Target, the quinol monooxygenase YgiN from Planctomycetota: MPRLAHQVFFKLKNRDEASVTKLLDACEEYLTNHEGTVDFAVGQREPRYDRPVNADYDVALHVVFSDQAAHDKYQVAERHLKFIEQQKDNWDSVQVFDTNLRD

Starting design, an 85-residue minibinder: SEEEEIEEEIRELLEEIRELVDQIDELEQELGQYGLYDFFRYQWETMVRVFERGDVEVEETRKAARRLRDFLRDLKAEKEAELAQ

A model of the two together, with the target as the first chain:
Amino acid sequence: MPRLAHQVFFKLKNRDEASVTKLLDACEEYLTNHEGTVDFAVGQREPRYDRPVNADYDVALHVVFSDQAAHDKYQVAERHLKFIEQQKDNWDSVQVFDTNLRD
Amino acid sequence: SEEEEIEEEIRELLEEIRELVDQIDELEQELGQYGLYDFFRYQWETMVRVFERGDVEVEETRKAARRLRDFLRDLKAEKEAELAQ
């Protein structure tokens, strides 16, 4: 079973530092410590690039799961649903990329 | 059996969730909002996969489905209230 990289790019309605910090803190509180997580990282978009890169987001979440089943359990977990309920009003858009990683 | 009754309730919940996702999308279009349709559709698809594969106990799956359904019902009501003002 391949590891699954779950990457999420949030664009916020209010793009100020306080709104970014609120989302980052919520990601750490609700999205860490799920069974089957291999790697977790969350951060703010790097604003200083002078090359063509996608800049239409504010926060990126990166989670690697041991397999798809671990990812799916994370998605339906109570803590994950609470995260959505608490934070969705701050989101302008959310883009999700799920990638099967090579071993 | 009790498990079969829980599974039938989950199917009904998933159908209602799907309908709510579509109804919220329609309300958001009427309000001129770009909402989170793709994200909620993704949540629904994931819950369907969890249920079909049986990776999570049926009682836990039902609890998660009820929570998502209740949340979307509240969201729909918020959008309806926005239109009515």

The site on the target combines a helical stretch, from Q68 to K88, with nearby strand and loop residues, including H6, W91, V94, V96 and D98. In the starting design, the binder's second helix lies across this surface. Binder F39 sits against the hydrophobic target residues I84, W91 and V94, binder Y42 hydrogen bonds to target H6, H71 and D98, and binder R49 and R53 form salt bridges with target D72. The binder's third helix brings R67 and F71 against the target's surface between L81 and K88.

All structures and outcomes here are computed predictions, and none has been tested experimentally. Each step starts from the best design so far and is compared with it.

The first step, Y42T in the binder's second helix, is predicted to be deleterious. Besides its hydrogen bonds to target H6, H71 and D98, the tyrosine rests against target Q75 and V96. Threonine makes no lasting contact. It also has a hydroxyl, but is probably too short to deliver it to the same partners. Y42 stays.

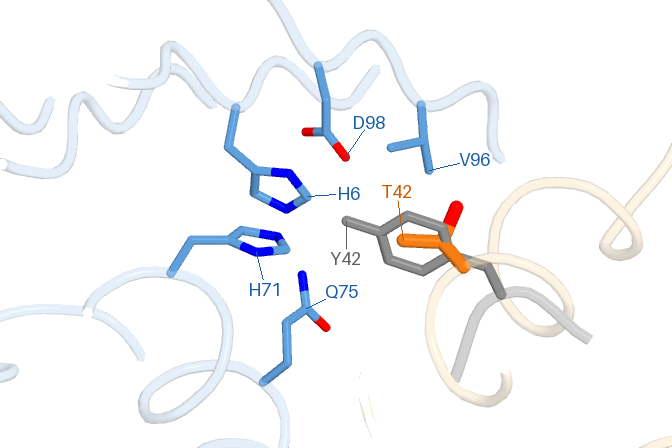
Binder Y42T with target H6, H71, Q75, V96 and D98, showing the old side chain in gray, the new one in orange and target residues in blue. These views use one predicted model apiece and draw its polar contacts as dashes; the text follows the consensus of the predictions, so the two can differ.

D55E, in the loop after the binder's second helix, gives a predicted gain. Aspartate only grazes target A69 and K73, whereas glutamate settles against target A69 and D72. Elsewhere, binder R67 picks up a salt bridge with target E78. The added reach seems to outweigh the cost of bringing a negative charge near target D72. E55 is carried forward.

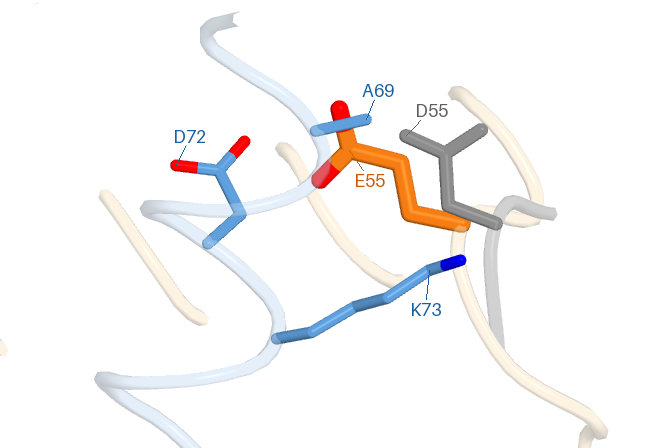
Binder D55E beside target A69, D72 and K73.

With V56R, next along the same loop, predicted affinity is much lower. Valine lies against target K73. Arginine instead hydrogen bonds to that residue's backbone and touches target V76, while binder Q43 loses contact with target I84. One reading is that the long side chain shifts the binder enough to cost more than the hydrogen bond returns. Valine is kept.

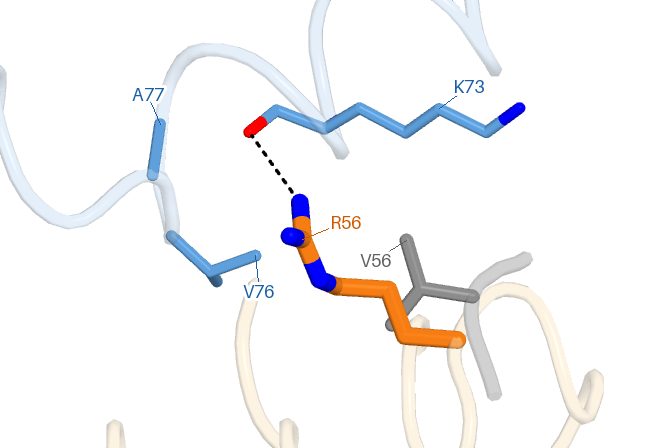
Binder V56R with target K73, V76 and A77.

G35L, in the loop before the binder's second helix, is predicted to be strongly deleterious. Glycine brushes target D92, S93 and V94, but leucine finds no stable contact, and binder R67 no longer rests against target E85. The loop may need glycine's small size or backbone freedom to approach the target strand, so G35 remains.

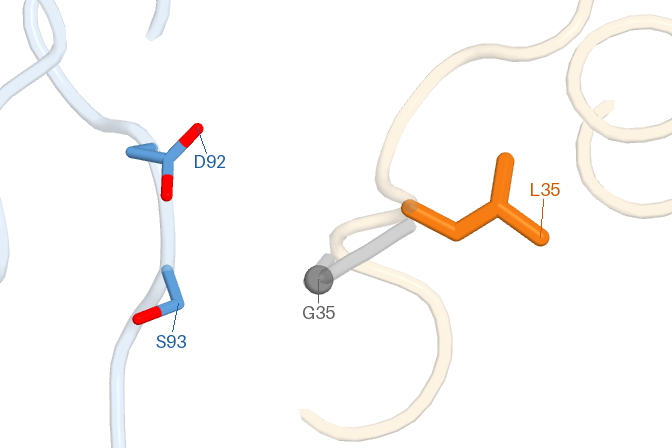
Binder G35L near target D92 and S93.

The replacement F71Y, in the binder's third helix, brings a predicted loss. Both rings contact target I84, E85 and K88, so the local contacts do not explain it. Further away, binder Q43 loses target I84, and binder E78 loses a salt bridge with target K88. Binder R67 and K79 also end up near like charges, target K82 and K13 respectively, which may reflect a poorer overall fit. The tyrosine is dropped.

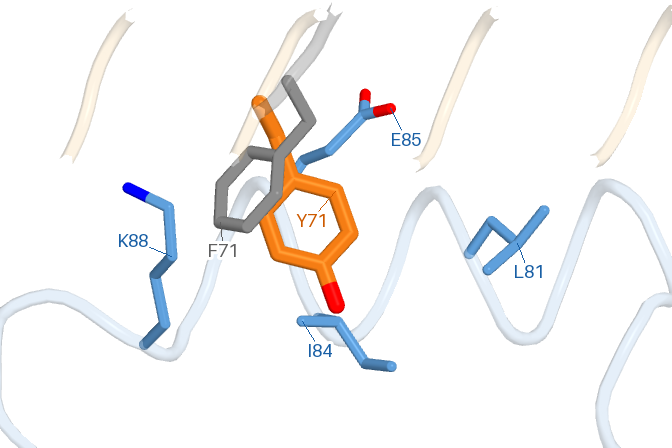
Binder F71Y among target L81, I84, E85 and K88.

A design combining V56Y in the loop with A64M in the third helix is predicted to bind far more weakly. Each position keeps its partner, target K73 for binder position 56 and target V76 for position 64. However, binder Y42 shifts its packing from target H6 to H71, and binder Q43 and R49 lose target I84 and Q68 respectively. Added bulk may displace the second helix, though this step cannot assign the loss to either replacement. Neither is kept.

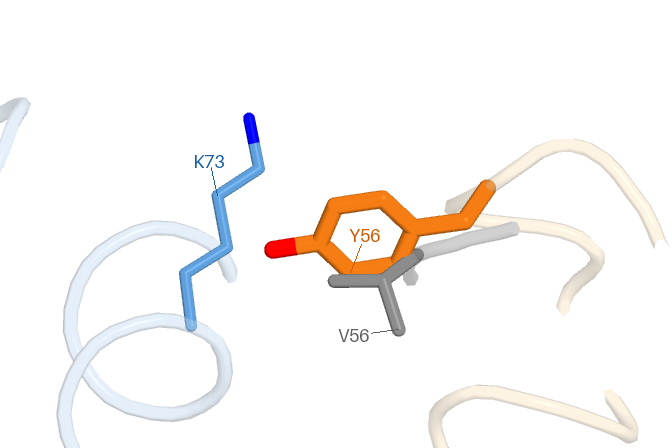
Binder V56Y next to target K73.

Pairing F39W in the second helix with E55R in the loop lowers predicted affinity. Tryptophan keeps the phenylalanine's contacts with target I84, W91 and V94 and adds V96. Arginine turns the repulsion with target D72 into a salt bridge and hydrogen bonds to target Q68. These look attractive locally, but binder Y42 loses target Q75, binder T46 loses target D72, and the salt bridge from binder E78 to target K88 breaks. The pair is set aside.

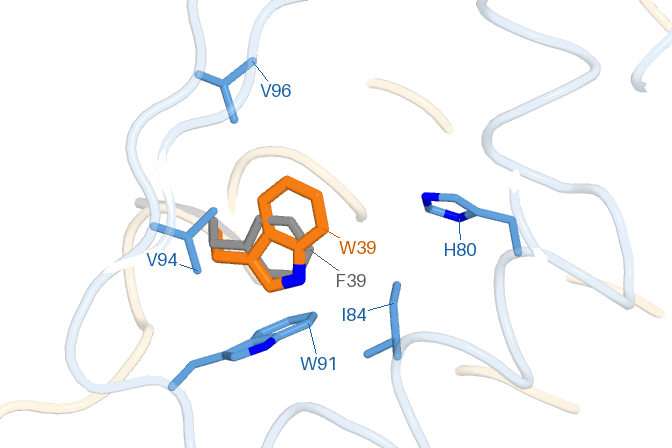
Binder F39W, from the paired replacement, with target H80, I84, W91, V94 and V96.

F39W alone produces a large predicted loss. The indole again reaches target V96, while binder V50 and R67 stop resting against target V76 and E85 respectively. The larger ring probably fits this hydrophobic patch only at the expense of packing elsewhere. That makes tryptophan the likelier cause of the previous result, and F39 stays.

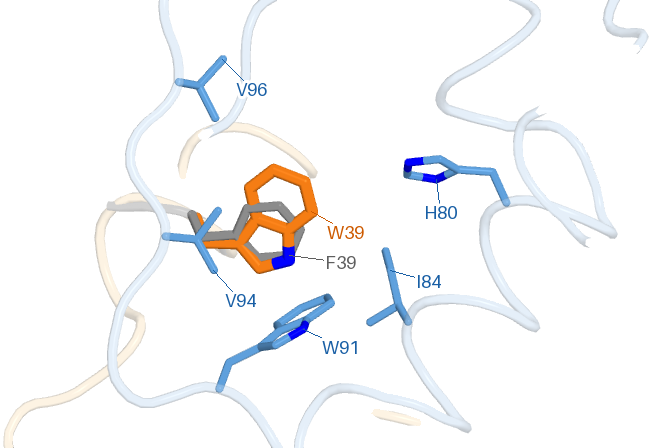
Binder F39W as a single replacement, with target H80, I84, W91, V94 and V96.

Predicted affinity is lower with Y42E. The tyrosine's hydrogen bonds and ring contacts disappear, leaving a carboxylate near the negative target D98. Binder G35 and F40 gain contacts with target V94 and I84, but binder L36, V56 and E78 lose theirs with target W91, K73 and K88. Together with the threonine result, this suggests that polarity cannot substitute for tyrosine's reach and shape. Y42 is retained.

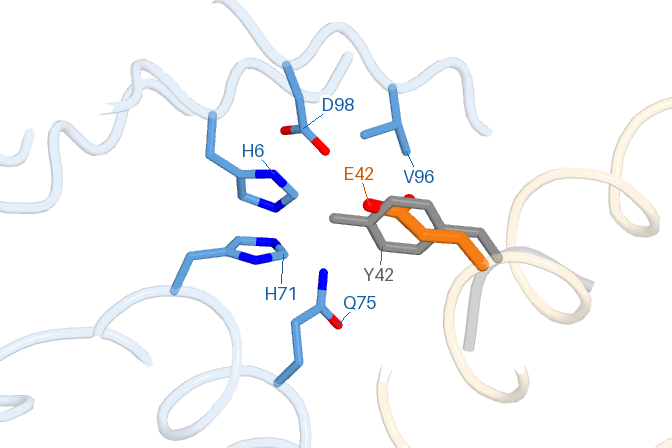
Binder Y42E with target H6, H71, Q75, V96 and D98.

F39Q is predicted to bind much more weakly. Glutamine only skims target I84, W91 and V94, where phenylalanine sits closely. The effect spreads along the helix, as binder Y42 loses packing against target H6 and V96, and binder Q43 against target I84. A flexible polar amide appears to be a poor match for this nonpolar patch, and it is not adopted.

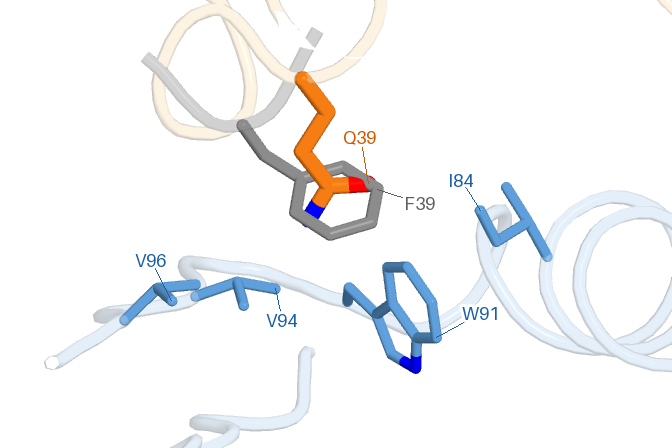
Binder F39Q facing target I84, W91, V94 and V96.

R53G, at the end of the binder's second helix, comes out as a predicted loss. Arginine hydrogen bonds to target Q68, and glycine offers nothing in its place. Binder R49 also loses target Q68, while binder E55 draws away from target A69 and D72. The arginine may hold this corner in position, and glycine could loosen the helix as well. R53 remains.

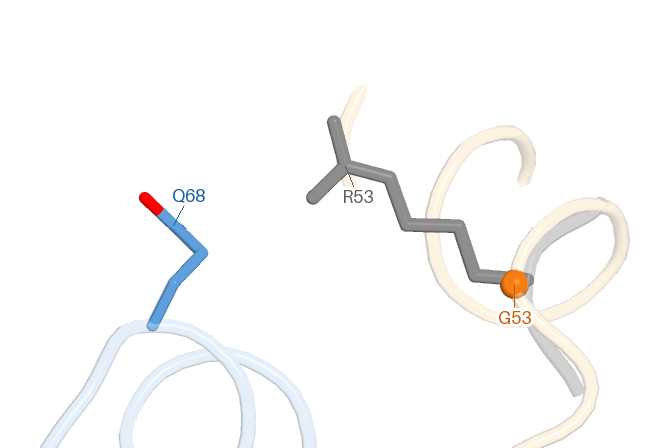
Binder R53G beside target Q68.

Making R67M and E78K together in the binder's third helix is predicted to be beneficial. Methionine gives up the arginine's salt bridges with target E78 and E85 and lies against target E78 and L81. At binder position 78, lysine turns repulsion from target D89 into a salt bridge, although the former bridge to target K88 becomes a like-charge approach.

Binder G35 also gains a backbone hydrogen bond with target V94, and binder F39 and F71 reach target V96 and L81 respectively. The binder seems to seat more closely, but neither replacement can be credited separately. Both are carried forward.

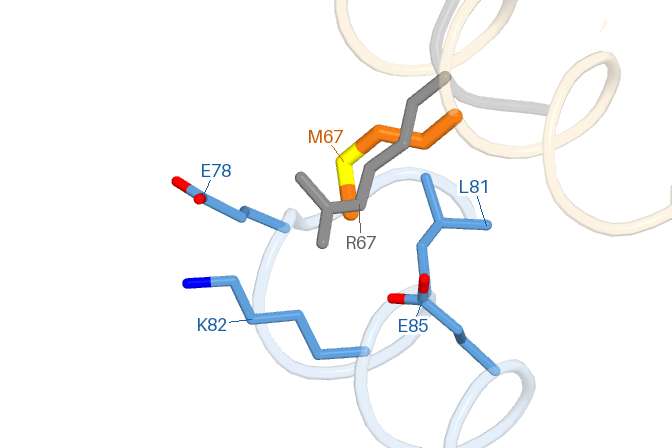
Binder R67M with target E78, L81, K82 and E85.

With F71I, the design is predicted to bind more tightly. Isoleucine touches the same target residues as phenylalanine: L81, I84, E85 and K88. Elsewhere, binder F40 and K78 gain packing against target I84 and D89, while binder L36 loses target S93. Given the tyrosine result, a compact aliphatic side chain may let the helices settle better than an aromatic ring does. I71 joins the best design so far.

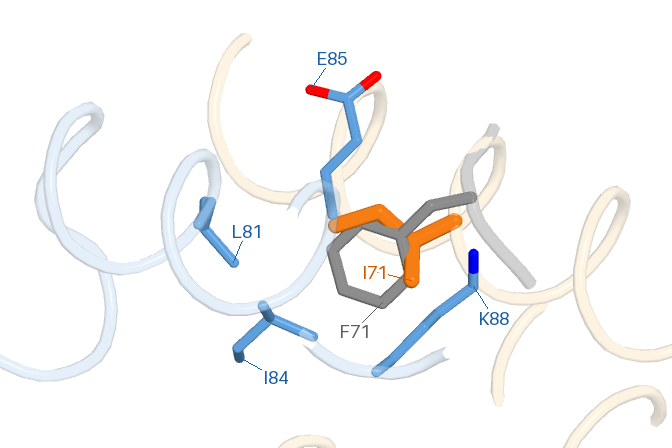
Binder F71I among target L81, I84, E85 and K88.

F39V is predicted to be deleterious. Phenylalanine now spans target I84, W91, V94 and V96, whereas valine reaches only V94. Binder E55 and K63 also lose packing against target D72 and E78. With tryptophan and glutamine in mind, the patch appears to select for size as well as hydrophobicity. Phenylalanine stays.

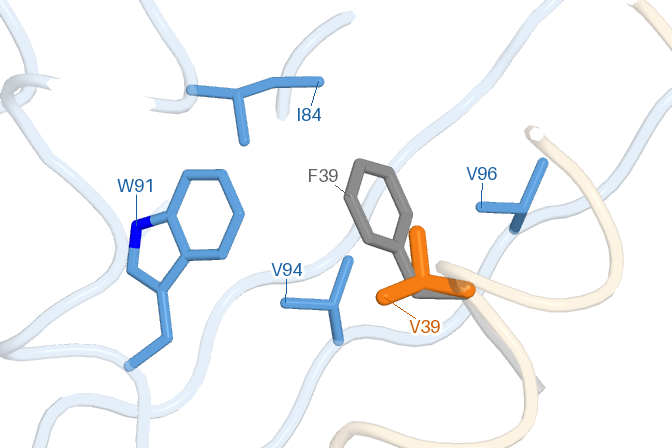
Binder F39V facing target I84, W91, V94 and V96.

Combining L36P, at the start of the second helix, with K63R in the third gives lower predicted affinity. Proline loses the leucine's contact with target W91, and arginine does not maintain the lysine's salt bridge or packing with target E78. The backbone hydrogen bond from binder G35 to target V94 also goes, possibly because proline constrains the neighbouring backbone. This step does not separate the replacements, and both are dropped.

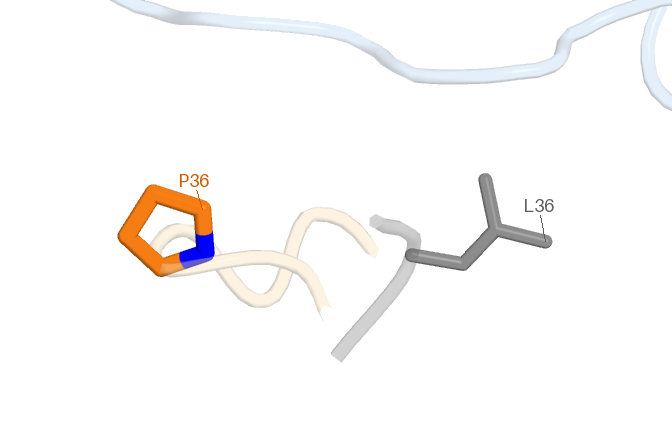
Binder L36P, with the old binder laid onto the new pose and no target residue near enough to be drawn.

E55R on its own is predicted to be neutral. Arginine replaces the glutamate's like-charge contact at target D72 with a salt bridge, hydrogen bonds to target Q68 and touches target A69. Binder D74 also comes to rest against target K88. The contacts do not explain why no gain follows, though reach may matter more than charge here. E55 is kept.

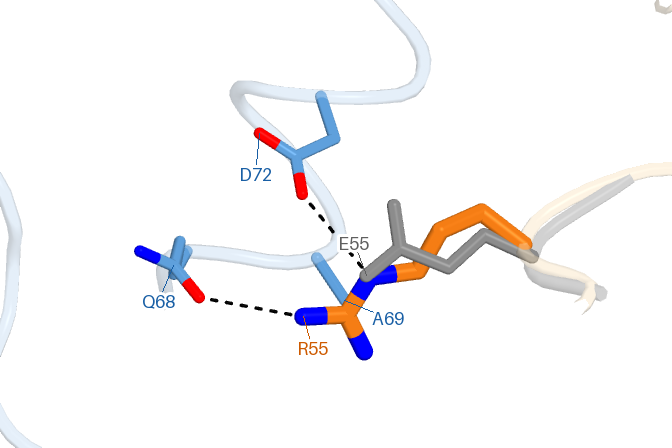
Binder E55R with target Q68, A69 and D72.

K63A leaves predicted affinity about unchanged. Alanine loses both the salt bridge and the packing with target E78, so that interaction seems to contribute little, as is common for ion pairs exposed to water. This points toward proline as the likelier problem in the L36P and K63R pair, without proving it. K63 stays.

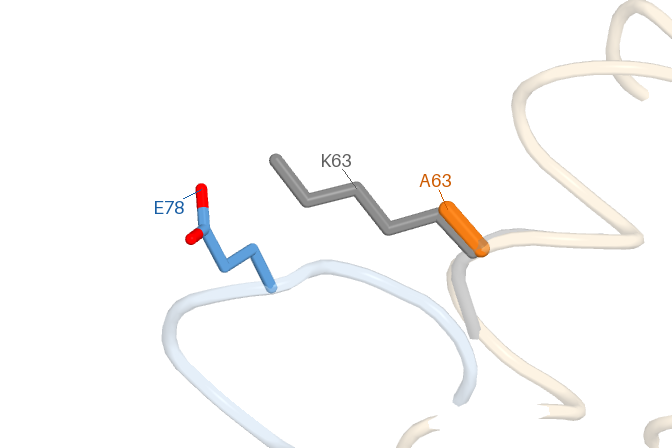
Binder K63A beside target E78.

The best design overall carries D55E, R67M, F71I and E78K. It is predicted to bind much more tightly than the start, and its interface is modelled with confidence.

Final design: SEEEEIEEEIRELLEEIRELVDQIDELEQELGQYGLYDFFRYQWETMVRVFERGEVEVEETRKAARMLRDILRDLKAKKEAELAQ

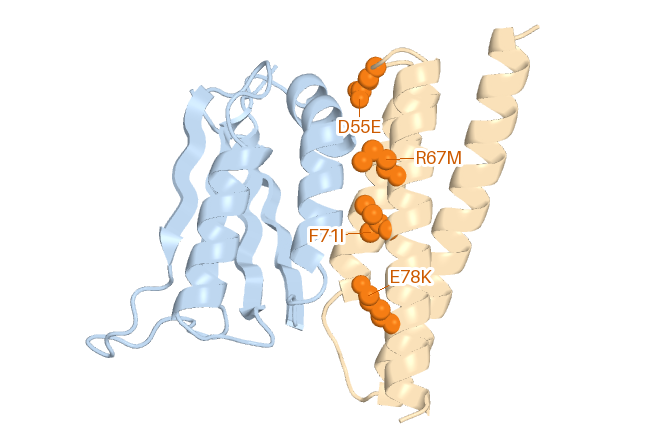
The whole final complex, with the target in pale blue, the binder in pale orange and side chains that differ from the start as orange spheres.

For this target, the predictions favor an interface built around binder F39 and Y42. Phenylalanine suits the patch formed by target I84, W91, V94 and V96 better than the larger, smaller or polar alternatives tried. Tyrosine supplies both ring packing and hydrogen bonds to target H6, H71 and D98, which threonine and glutamate do not reproduce.

At the ends of the binder's second helix, the predictions favor glycine at 35 beside the target strand, probably leucine at 36 against target W91, and arginine at 53 for target Q68. In the following loop, they favor a side chain longer than aspartate at 55, with either charge tolerated, and a compact valine at 56. On the third helix, they favor isoleucine at 71 over an aromatic ring, along with the combination of methionine at 67 against target L81 and lysine at 78 near target D89.

The main predicted liabilities are added bulk at binder positions 35, 39 and 56, and the removal of either aromatic anchor. An extra salt bridge or hydrogen bond at the edge does not reliably raise predicted affinity, so judge each replacement by what happens across the whole interface.